A nanobody against the coenzyme Q-binding protein COQ10 START domain-containing protein

The surface covered by this nanobody took in helices, strands and nearby loops of its target, the coenzyme Q-binding protein COQ10 START domain-containing protein, and mixed hydrophobic side chains with charged ones. Every structure and effect described here was a computed prediction, unconfirmed by experiment.

Target sequence: MNLFVLRLRIFIMTKVGSRVFIDAPVERVFSRITQHDICNDWLEFVSSARYTTKEKTGVGASAHHWGQVMGRKMEWDGRVIEWAENDCIVWQAISGTPQAMRMKAVNRVENEGNGTRYSLEVEYMPPYSILGRIMDLVMIKRNIRKMVQHSTQNLKRILEQS

Starting nanobody sequence: QVQLQESGGGLVQPGGSLRLSCTASESTDNIDVWGWYRQISGKERELVARIANSFDITDYSDSVKGRFTITRDNTKNTVYLQMNSLKRGDTAVYYCNAIVDDDDDTKNIWGQGTQVTVSS

Predicted starting complex, target first:
């Protein structure tokens, strides 16, 4: 009996992102996204977050998160691995299912005209070990993309409401 | 936008083999899934095989399992269909497909098709 052995040869990170214009200065947008303990106001992935380090800014700042993806409740720890003032913050999952997916959130702000171009990009490795159907990849990616798009629109709405 | 071009179709005797190729016109980074479909005369287009672009997970229709093999070469932006033990019922136009993630929608990109005829 010949068995076709599925060989998992390539681990390529999937990236999904959204960019929005926010009619607010870069400093205001950056200041808002650094308040990670209230990120649940706009970041659709997160229901609640609490810092686990004394440092709340800069590389090494860490938080515990409660949230959900595609209706599944999750808890994870995340850590800032990159911080450039008024430019970029990168959060990396270091525990839980988001760590198993190697999830990384890249926040970037840029001046654009009289406001800010805000970008949120989520990188992840699809959960290959639990996929039963190839089309599940498409569904997972679509759902994560929608959550990212909703998050950027939420941040825009919050910051444009004075 | 990605464009797909098939090659490798032709006439073959029952029990014979063919290898189809499909090349994307540009980088495959936005392709999520490659596919081969076929349309048998008088029938709707049907799935033959699919492969994920980012890892080696495949899906085959029952009618081709064990006879057909889908593979890809991302360095050449190309997907292949190795067709062995061909039967007269495999006679069809074979289409390359790519599922592309564009904006917040899933797009299907199709090749023009290549004829495979299994006849003595």
């Amino acid at each position: 009996m010949n068995l076709f052995v599925l060989r998992l040869r390539i681990f390529i990170m999937t990236k999904v992102g959204s960019r929005v214009f926010i009619d607010a200065p870069v400093e205001r947008v950056f200041s808002r996204i650094t308040q990670h303990d209230i990120c649940n106001d706009w970041l659709e992935f997160v229901s609640s977050a609490r810092y686990t380090t004394k440092e709340k800014t800069g590389v090494g700042a860490s938080a515990h998160h409660w949230g959900q993806v595609m209706g599944r409740k999750m808890e994870w720890d995340g850590r800032v691995i990159e911080w450039a003032e008024n430019d970029c913050i990168v959060w990396q999952a270091i525990s839980g299912t988001p760590q198993a997916m190697r999830m990384k959130a890249v926040n970037r702000v840029e001046n654009e005209g009289n406001g800010t171009r805000y970008s949120l990009e989520v990188e992840y490795m699809p959960p290959y070990s639990i996929l039963g159907r190839i089309m599940d990849l498409v569904m997972i990616k679509r759902n994560i993309r929608k959550m990212v798009q909703h998050s950027t629109q939420n941040l825009k709405r919050i910051l444009e409401q004075s | 936008q990605v464009q797909l071009q098939e090659s490798g179709g032709g006439l073959v005797q029952p029990g014979g083999s063919l290898r189809l190729s499909c090349t994307a016109s540009e980088s495959t980074d936005n392709i999520d899934v490659w596919g081969w479909y076929r349309q048998i005369s008088g029938k709707e287009r049907e799935l033959v095989a699919r492969i994920a672009n980012s890892f080696d997970i495949t899906d085959y229709s029952d009618s081709v399992k064990g006879r057909f093999t889908i593979t890809r070469d991302n360095t050449k932006n190309t997907v292949y269909l190795q067709m062995n033990s061909l039967k007269r019922g495999d006679t069809a136009v074979y289409y390359c497909n790519a599922i592309v993630d564009d904006d917040d929608d899933t797009k299907n990109i199709w090749g023009q098709g290549t004829q495979v005829t299994v006849s003595s």

Residues were numbered sequentially along each chain, without an antibody numbering scheme. All mutations were in the nanobody's binding loops, CDR1 to CDR3, and each mutant was compared with the working design, the best found up to that point.

1. The Asp56→Pro/Asp103→Gly mutant was built from the starting sequence and was predicted to be the stronger binder. The starting nanobody could not be placed reliably on the target, whereas the mutant's Gly103, in CDR3, made a backbone hydrogen bond to target Arg145. Pro56, in CDR2, had no consistent partner. Either mutation may have helped by changing the shapes open to its loop, and both entered the working design.

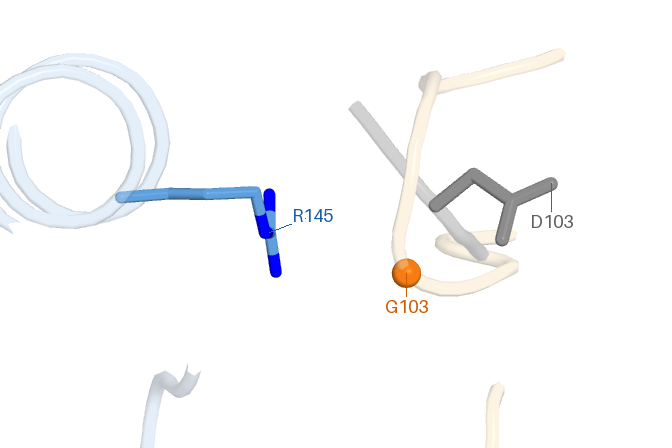
Asp103→Gly beside target Arg145, with the old side chain in gray, the new residue in orange and the target in blue. Each close-up shows one of several predicted models, with close polar atoms joined by dashes; the description keeps to bonds found in a majority of the models.

2. Arg50→Trp/Ser54→Ile was predicted to bind far more loosely than the working design. In CDR2, Arg50 had rested against target Met135, while Ser54 had only grazed target Ile12. The mutant had no dependable binding position, so its contacts could not explain the loss.

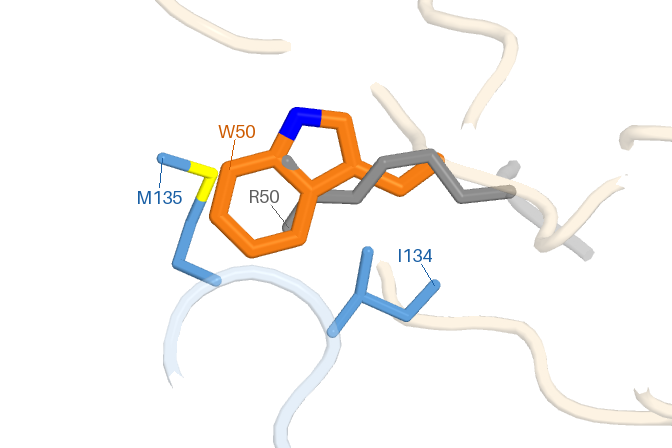
Arg50→Trp, with target Ile134 and Met135.

3. For Ser54→Lys/Asp101→Val, the predicted interface was about as good as that of the working design, which was retained. Asp101 in CDR3 had formed salt bridges with target Lys141 and Arg145, and valine instead packed against target Val138, Lys141 and Arg142. Lys54 stayed peripheral, and binder Thr106 lost a hydrogen bond to target Arg142. Nonpolar packing may have made up for the missing polar contacts.

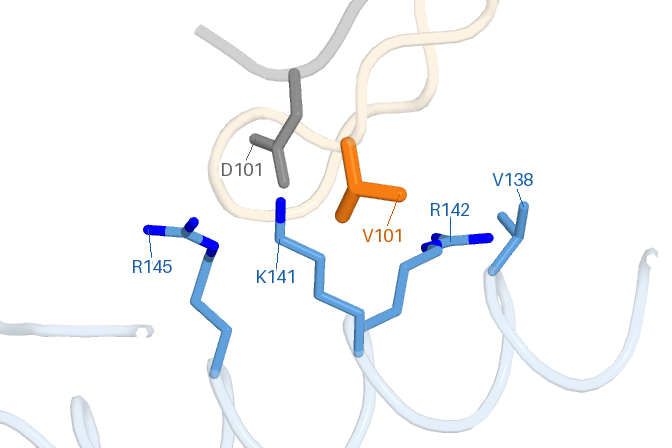
Asp101→Val, with target Val138, Lys141, Arg142 and Arg145.

4. When introduced into the working design, Asp32→Leu/Arg50→Val impaired predicted binding. Asp32 in CDR1 had made a salt bridge with target Lys141, which leucine could not form, and valine had less reach than the arginine that had met target Met135. Both explanations remained tentative because the mutant's placement was uncertain.

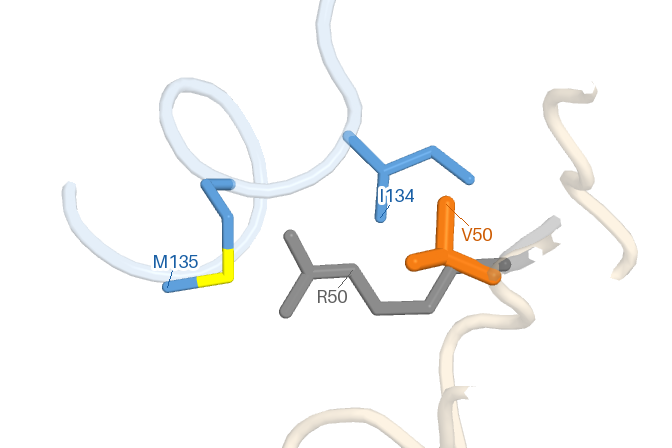
Arg50→Val, with target Ile134 and Met135.

5. The Asp32→Arg/Phe55→Ile mutant was modelled as a much weaker binder. Phe55 in CDR2 had lain against target Ile12, Tyr128 and Leu137, and no trustworthy complex emerged for the mutant. Replacing the acidic partner of target Lys141 with a positive charge plausibly caused repulsion, although the charge reversal was not tested alone.

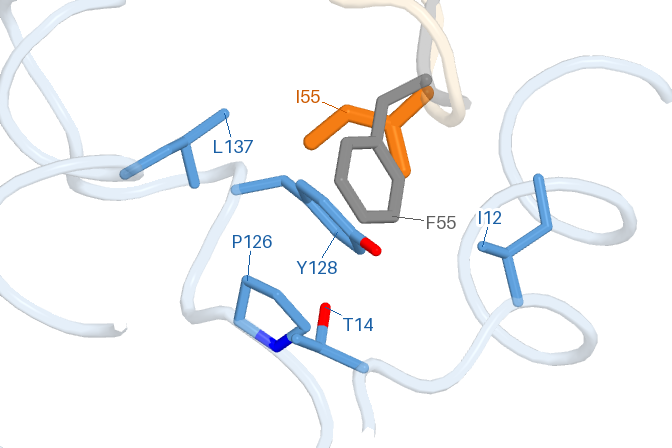
Phe55→Ile laid onto the earlier design's pose, with target Ile12, Tyr128 and Leu137 among the residues drawn.

6. Asp32→Glu/Val33→Asn was probably indistinguishable from the working design in predicted binding, and was not adopted. Glu32 preserved the salt bridge to target Lys141, and Asn33 sat against target Ile134 as valine had. Binder Asp59 gained a hydrogen bond to the backbone of that isoleucine. Position 32 appeared to accept an acid of either length.

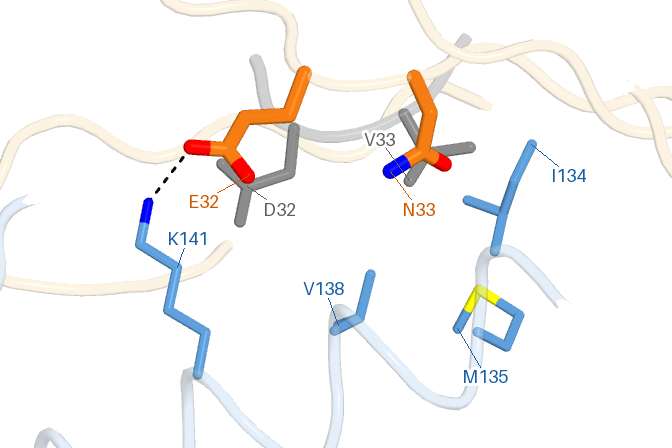
Asp32→Glu/Val33→Asn, with target Ile134, Met135, Val138 and Lys141.

7. For Arg50→Gly/Asp101→His, the computed interface was far worse. The mutations removed the side chain that had met target Met135 and the acid that had paired with target Lys141 and Arg145, and the nanobody could no longer be positioned with confidence. Since mutant 3 had tolerated losing that acid, suspicion fell on Gly50 or on a poor fit of histidine.

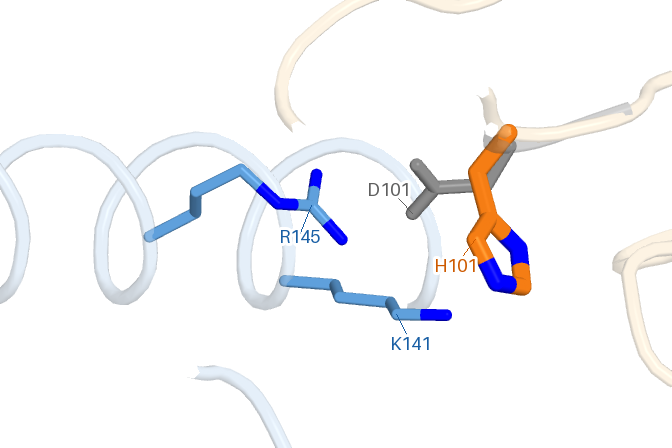
Asp101→His laid onto the earlier design's pose, with target Lys141 and Arg145.

8. Introducing Ser54→His/Asp104→Tyr greatly improved predicted binding. Asp104 in CDR3 had scarcely reached target Gln149, but tyrosine lay across target strand residues Gly17, Ser18, Arg19 and Glu121 and hydrogen bonded to the last. Binder Gly103 gained a backbone-to-backbone hydrogen bond with target Gly17, and binder Asp101 added contacts with target Lys141, though Thr106 lost its bond to target Arg142. His54 remained marginal, so tyrosine's broad ring and polar tip were the likelier cause. Both mutations were carried forward.

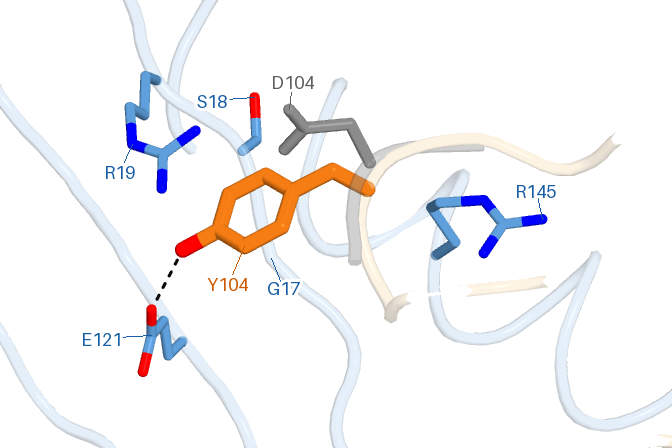
Asp104→Tyr, with the old binder laid onto the new pose and target Gly17, Ser18, Arg19, Glu121 and Arg145 drawn.

9. The Asp59→Met/Gly103→Ser mutant, built from this new working design, was predicted to be much the weaker binder. Position 59 in CDR2 only brushed target Ile134 before and after. Ser103 kept the bond to target Gly17 and added contacts with target Lys15 and Val16, but binder Phe55 left target Tyr128 and binder Asp101 lost its backbone bond to target Lys141. Accommodating even a small side chain at 103 may have disturbed the wider interface.

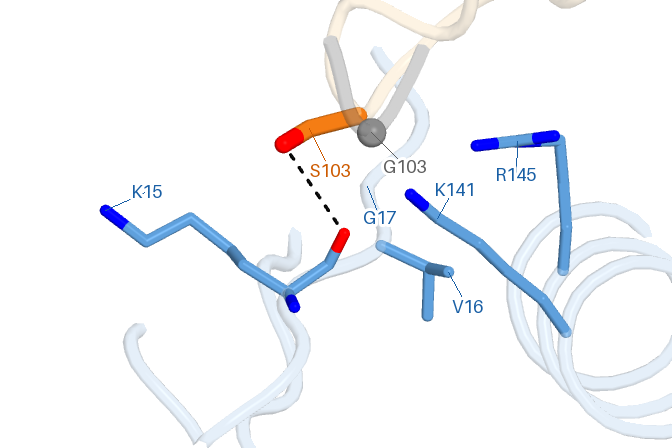
Gly103→Ser, with target Lys15, Val16, Gly17, Lys141 and Arg145.

10. Ile51→Leu/Gly103→Trp was expected to bind far more loosely than the working design. Position 51 in CDR2 hardly met the target with either side chain. Trp103 leaned on target Lys15 and retained the bond to target Gly17, while binder Asp101 again lost its backbone bond to target Lys141. The result suggested that glycine's small size or backbone freedom mattered more than added packing.

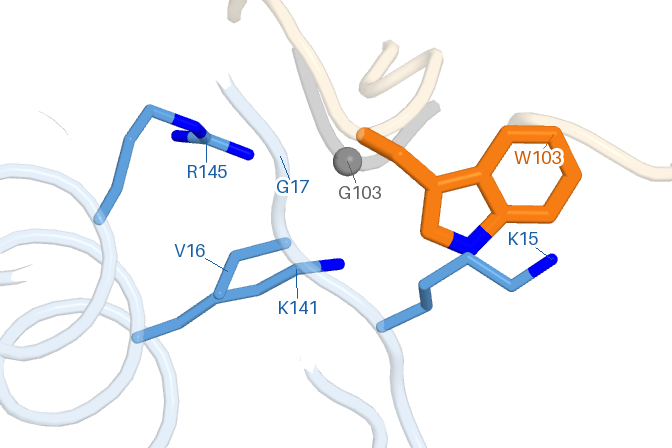
Gly103→Trp, with target Lys15, Val16, Gly17, Lys141 and Arg145.

11. For Phe55→Trp/Asp101→Asn, the modelled interface was far worse. Trp55 kept contact with target Pro126 but exchanged target Tyr128 for Leu131 and Leu137. Neutral Asn101 still touched target Lys141 but lost both salt bridges, without the broader packing that valine had supplied. Either change could have accounted for the decline.

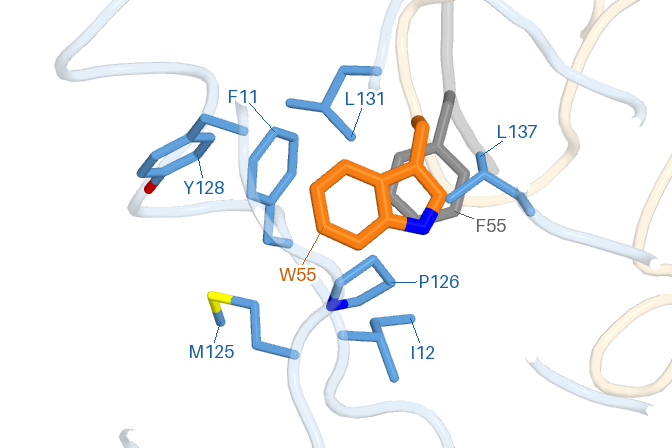
Phe55→Trp, with target Pro126, Tyr128, Leu131 and Leu137 among the residues drawn.

12. When placed in the working design, Arg50→Met/Gly103→Lys severely impaired predicted binding. Met50 kept arginine's contact with target Met135 and added Ile134, and Lys103 even formed a salt bridge with target Glu121. Binder Asp101, however, lost its packing and backbone bond with target Lys141. That bond had now disappeared alongside three different replacements of Gly103, hinting at a shared distortion of CDR3.

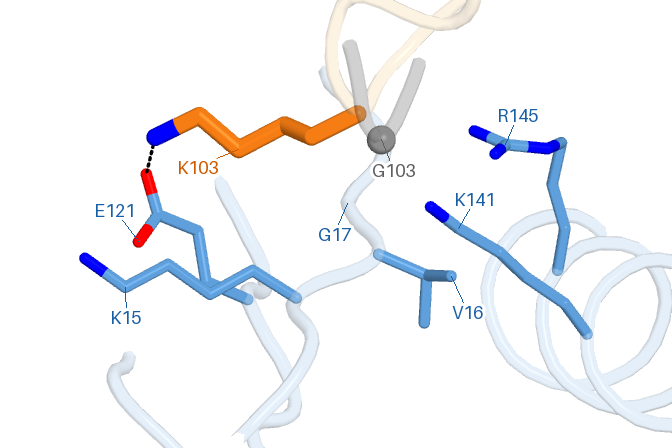
Gly103→Lys, with target Lys15, Val16, Gly17, Glu121, Lys141 and Arg145.

13. The Arg50→Ile/Thr106→Gln mutant was computed to be the weaker binder. Ile50 contacted target Ile134 where arginine had contacted Met135. In CDR3, Thr106 had only skimmed target Arg145, and glutamine gained a hydrogen bond to target Arg142. Losing Arg50 seemed the likelier cost, though the pair was not separated.

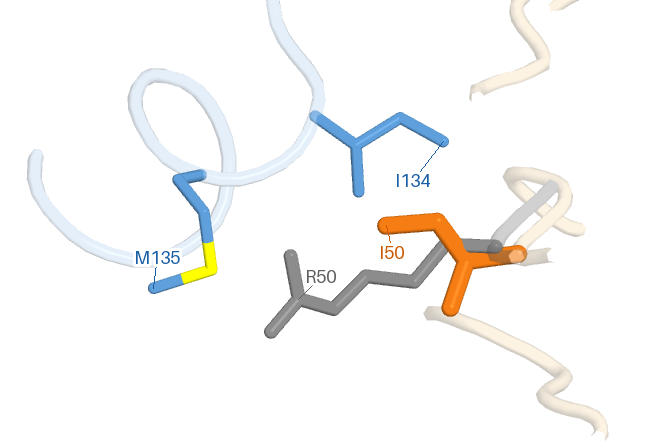
Arg50→Ile, with target Ile134 and Met135.

14. Ala52→Met/Thr106→Glu was predicted to bind more tightly, and became the working design. Ala52 in CDR2 had reached only target Ile134, whereas the longer, flexible methionine spanned the target's hydrophobic Tyr128, Ile134 and Leu137. Glu106 packed against target Arg142 and formed a salt bridge with it. One or both gains apparently outweighed the loss of binder Phe55's contact with target Pro126 and binder Asp101's backbone bond to target Lys141. That bond was therefore unlikely to explain the Gly103 results by itself.

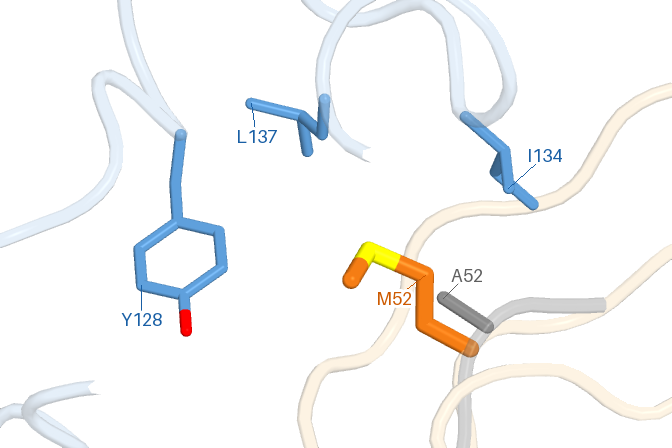
Ala52→Met, with target Tyr128, Ile134 and Leu137.

15. For Met52→Ala/Tyr104→Gly, the predicted interface was far worse than that of the updated working design. Ala52 retained only target Ile134, and Gly104 gave up all of tyrosine's strand contacts. The nanobody shifted, separating its Gly103 from target Gly17 and its Phe55 from target Tyr128. Trimming both side chains probably weakened two separate anchors at once.

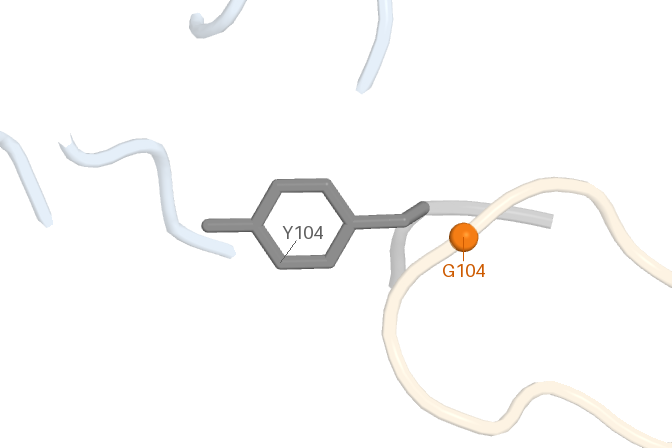
Tyr104→Gly, with the old binder laid onto the new pose and no target residue close enough to be drawn.

16. Introducing Asp59→Gly/Tyr104→Asp sharply reduced predicted binding. Gly59 lost most of aspartate's contact with target Ile134, and Asp104 left the strands, making a backbone hydrogen bond to target Gln149. The nanobody again moved and lost its bond to target Gly17, this time with Met52 present. This strengthened the inference that Tyr104 held CDR3 against the strands.

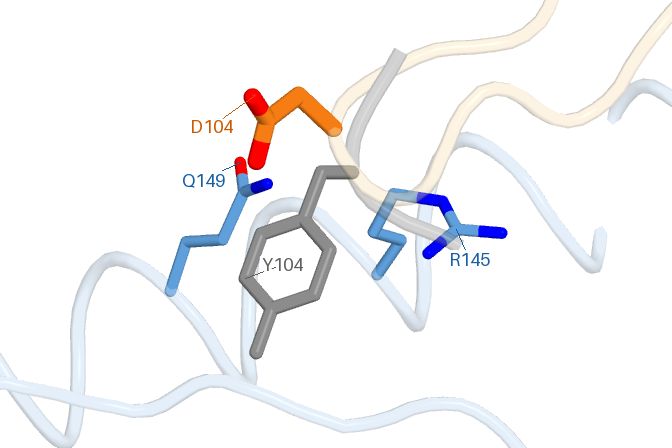
Tyr104→Asp, with the old binder laid onto the new pose and target Arg145 and Gln149 drawn.

17. The Arg50→Ile/Thr58→Lys mutant was modelled as the weaker binder. Ile50 touched target Ile134 and Met135, as arginine did in the working design, and position 58 in CDR2 stayed at the fringe. Binder Asp59 no longer packed against target Ile134, but the contacts otherwise offered little explanation.

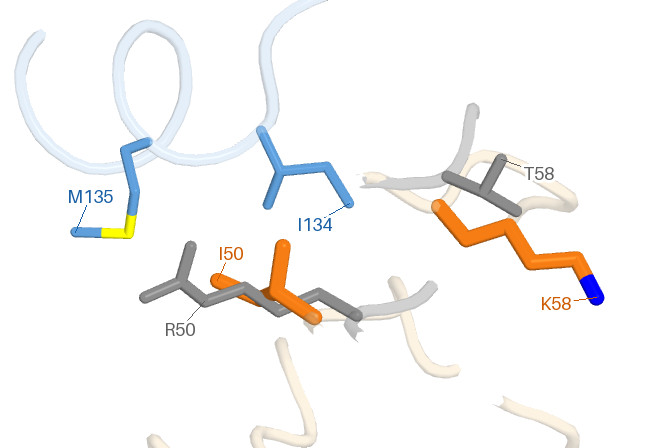
Arg50→Ile/Thr58→Lys, with target Ile134 and Met135.

18. Phe55→Ile/Glu106→Asp was predicted to bind about as tightly as the working design, which stayed unchanged. Ile55 maintained the contact with target Tyr128, and Asp106 kept the salt bridge to target Arg142 while adding one to Arg145. Preserving hydrophobicity at 55 and negative charge at 106 appeared sufficient. This also pointed toward Arg32 as the problem in mutant 5, although the surrounding sequence differed.

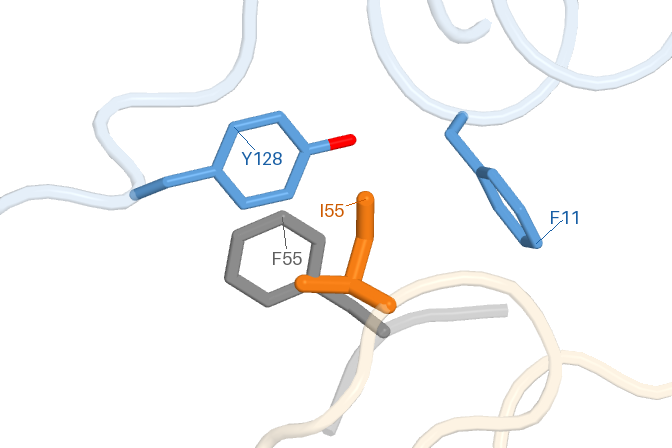
Phe55→Ile, with target Phe11 and Tyr128.

The best design overall was mutant 14, which carried Ala52→Met/Ser54→His/Asp56→Pro/Asp103→Gly/Asp104→Tyr/Thr106→Glu. Its interface was modelled with confidence, and its predicted binding was far better than that of the starting nanobody.

Final sequence: QVQLQESGGGLVQPGGSLRLSCTASESTDNIDVWGWYRQISGKERELVARIMNHFPITDYSDSVKGRFTITRDNTKNTVYLQMNSLKRGDTAVYYCNAIVDDGYDEKNIWGQGTQVTVSS

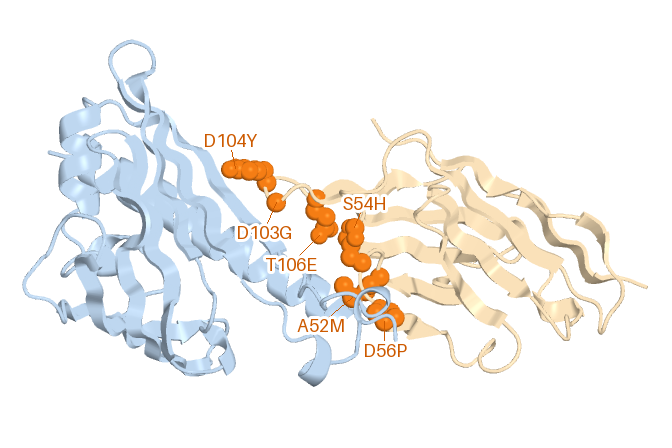
The whole final complex, with the target in pale blue, the binder in pale orange and the side chains that differ from the start as orange spheres.

The predictions favored a binder that engaged three parts of this target together. On the strands, they favored tyrosine at binder position 104, lying over target Gly17 to Arg19 and bonding to Glu121, next to a glycine at 103 whose backbone paired with target Gly17. On the hydrophobic patch of target Tyr128, Ile134, Met135, Leu137 and Val138, they favored methionine at binder position 52 and phenylalanine or isoleucine at 55, supported by binder Val33, Arg50, Ile57, Asp59 and Ile99. Opposite the target's basic Lys141, Arg142 and Arg145, they favored an acid of either length at binder positions 32 and 106, and aspartate at 101, where valine was also tolerated.

The predictions disfavored mutants that replaced Gly103 or Tyr104, removed the acid at 32, or combined Trp55 with Asn101. Every mutant lacking Arg50 also fell behind, even when its hydrophobic contacts survived. Because all mutations came in pairs, these preferences were inferences, best supported where a pattern recurred. Extra contacts alone were a poor guide: serine, tryptophan and lysine at 103 each touched more of the target than glycine did, yet each belonged to a mutant predicted to bind far more weakly.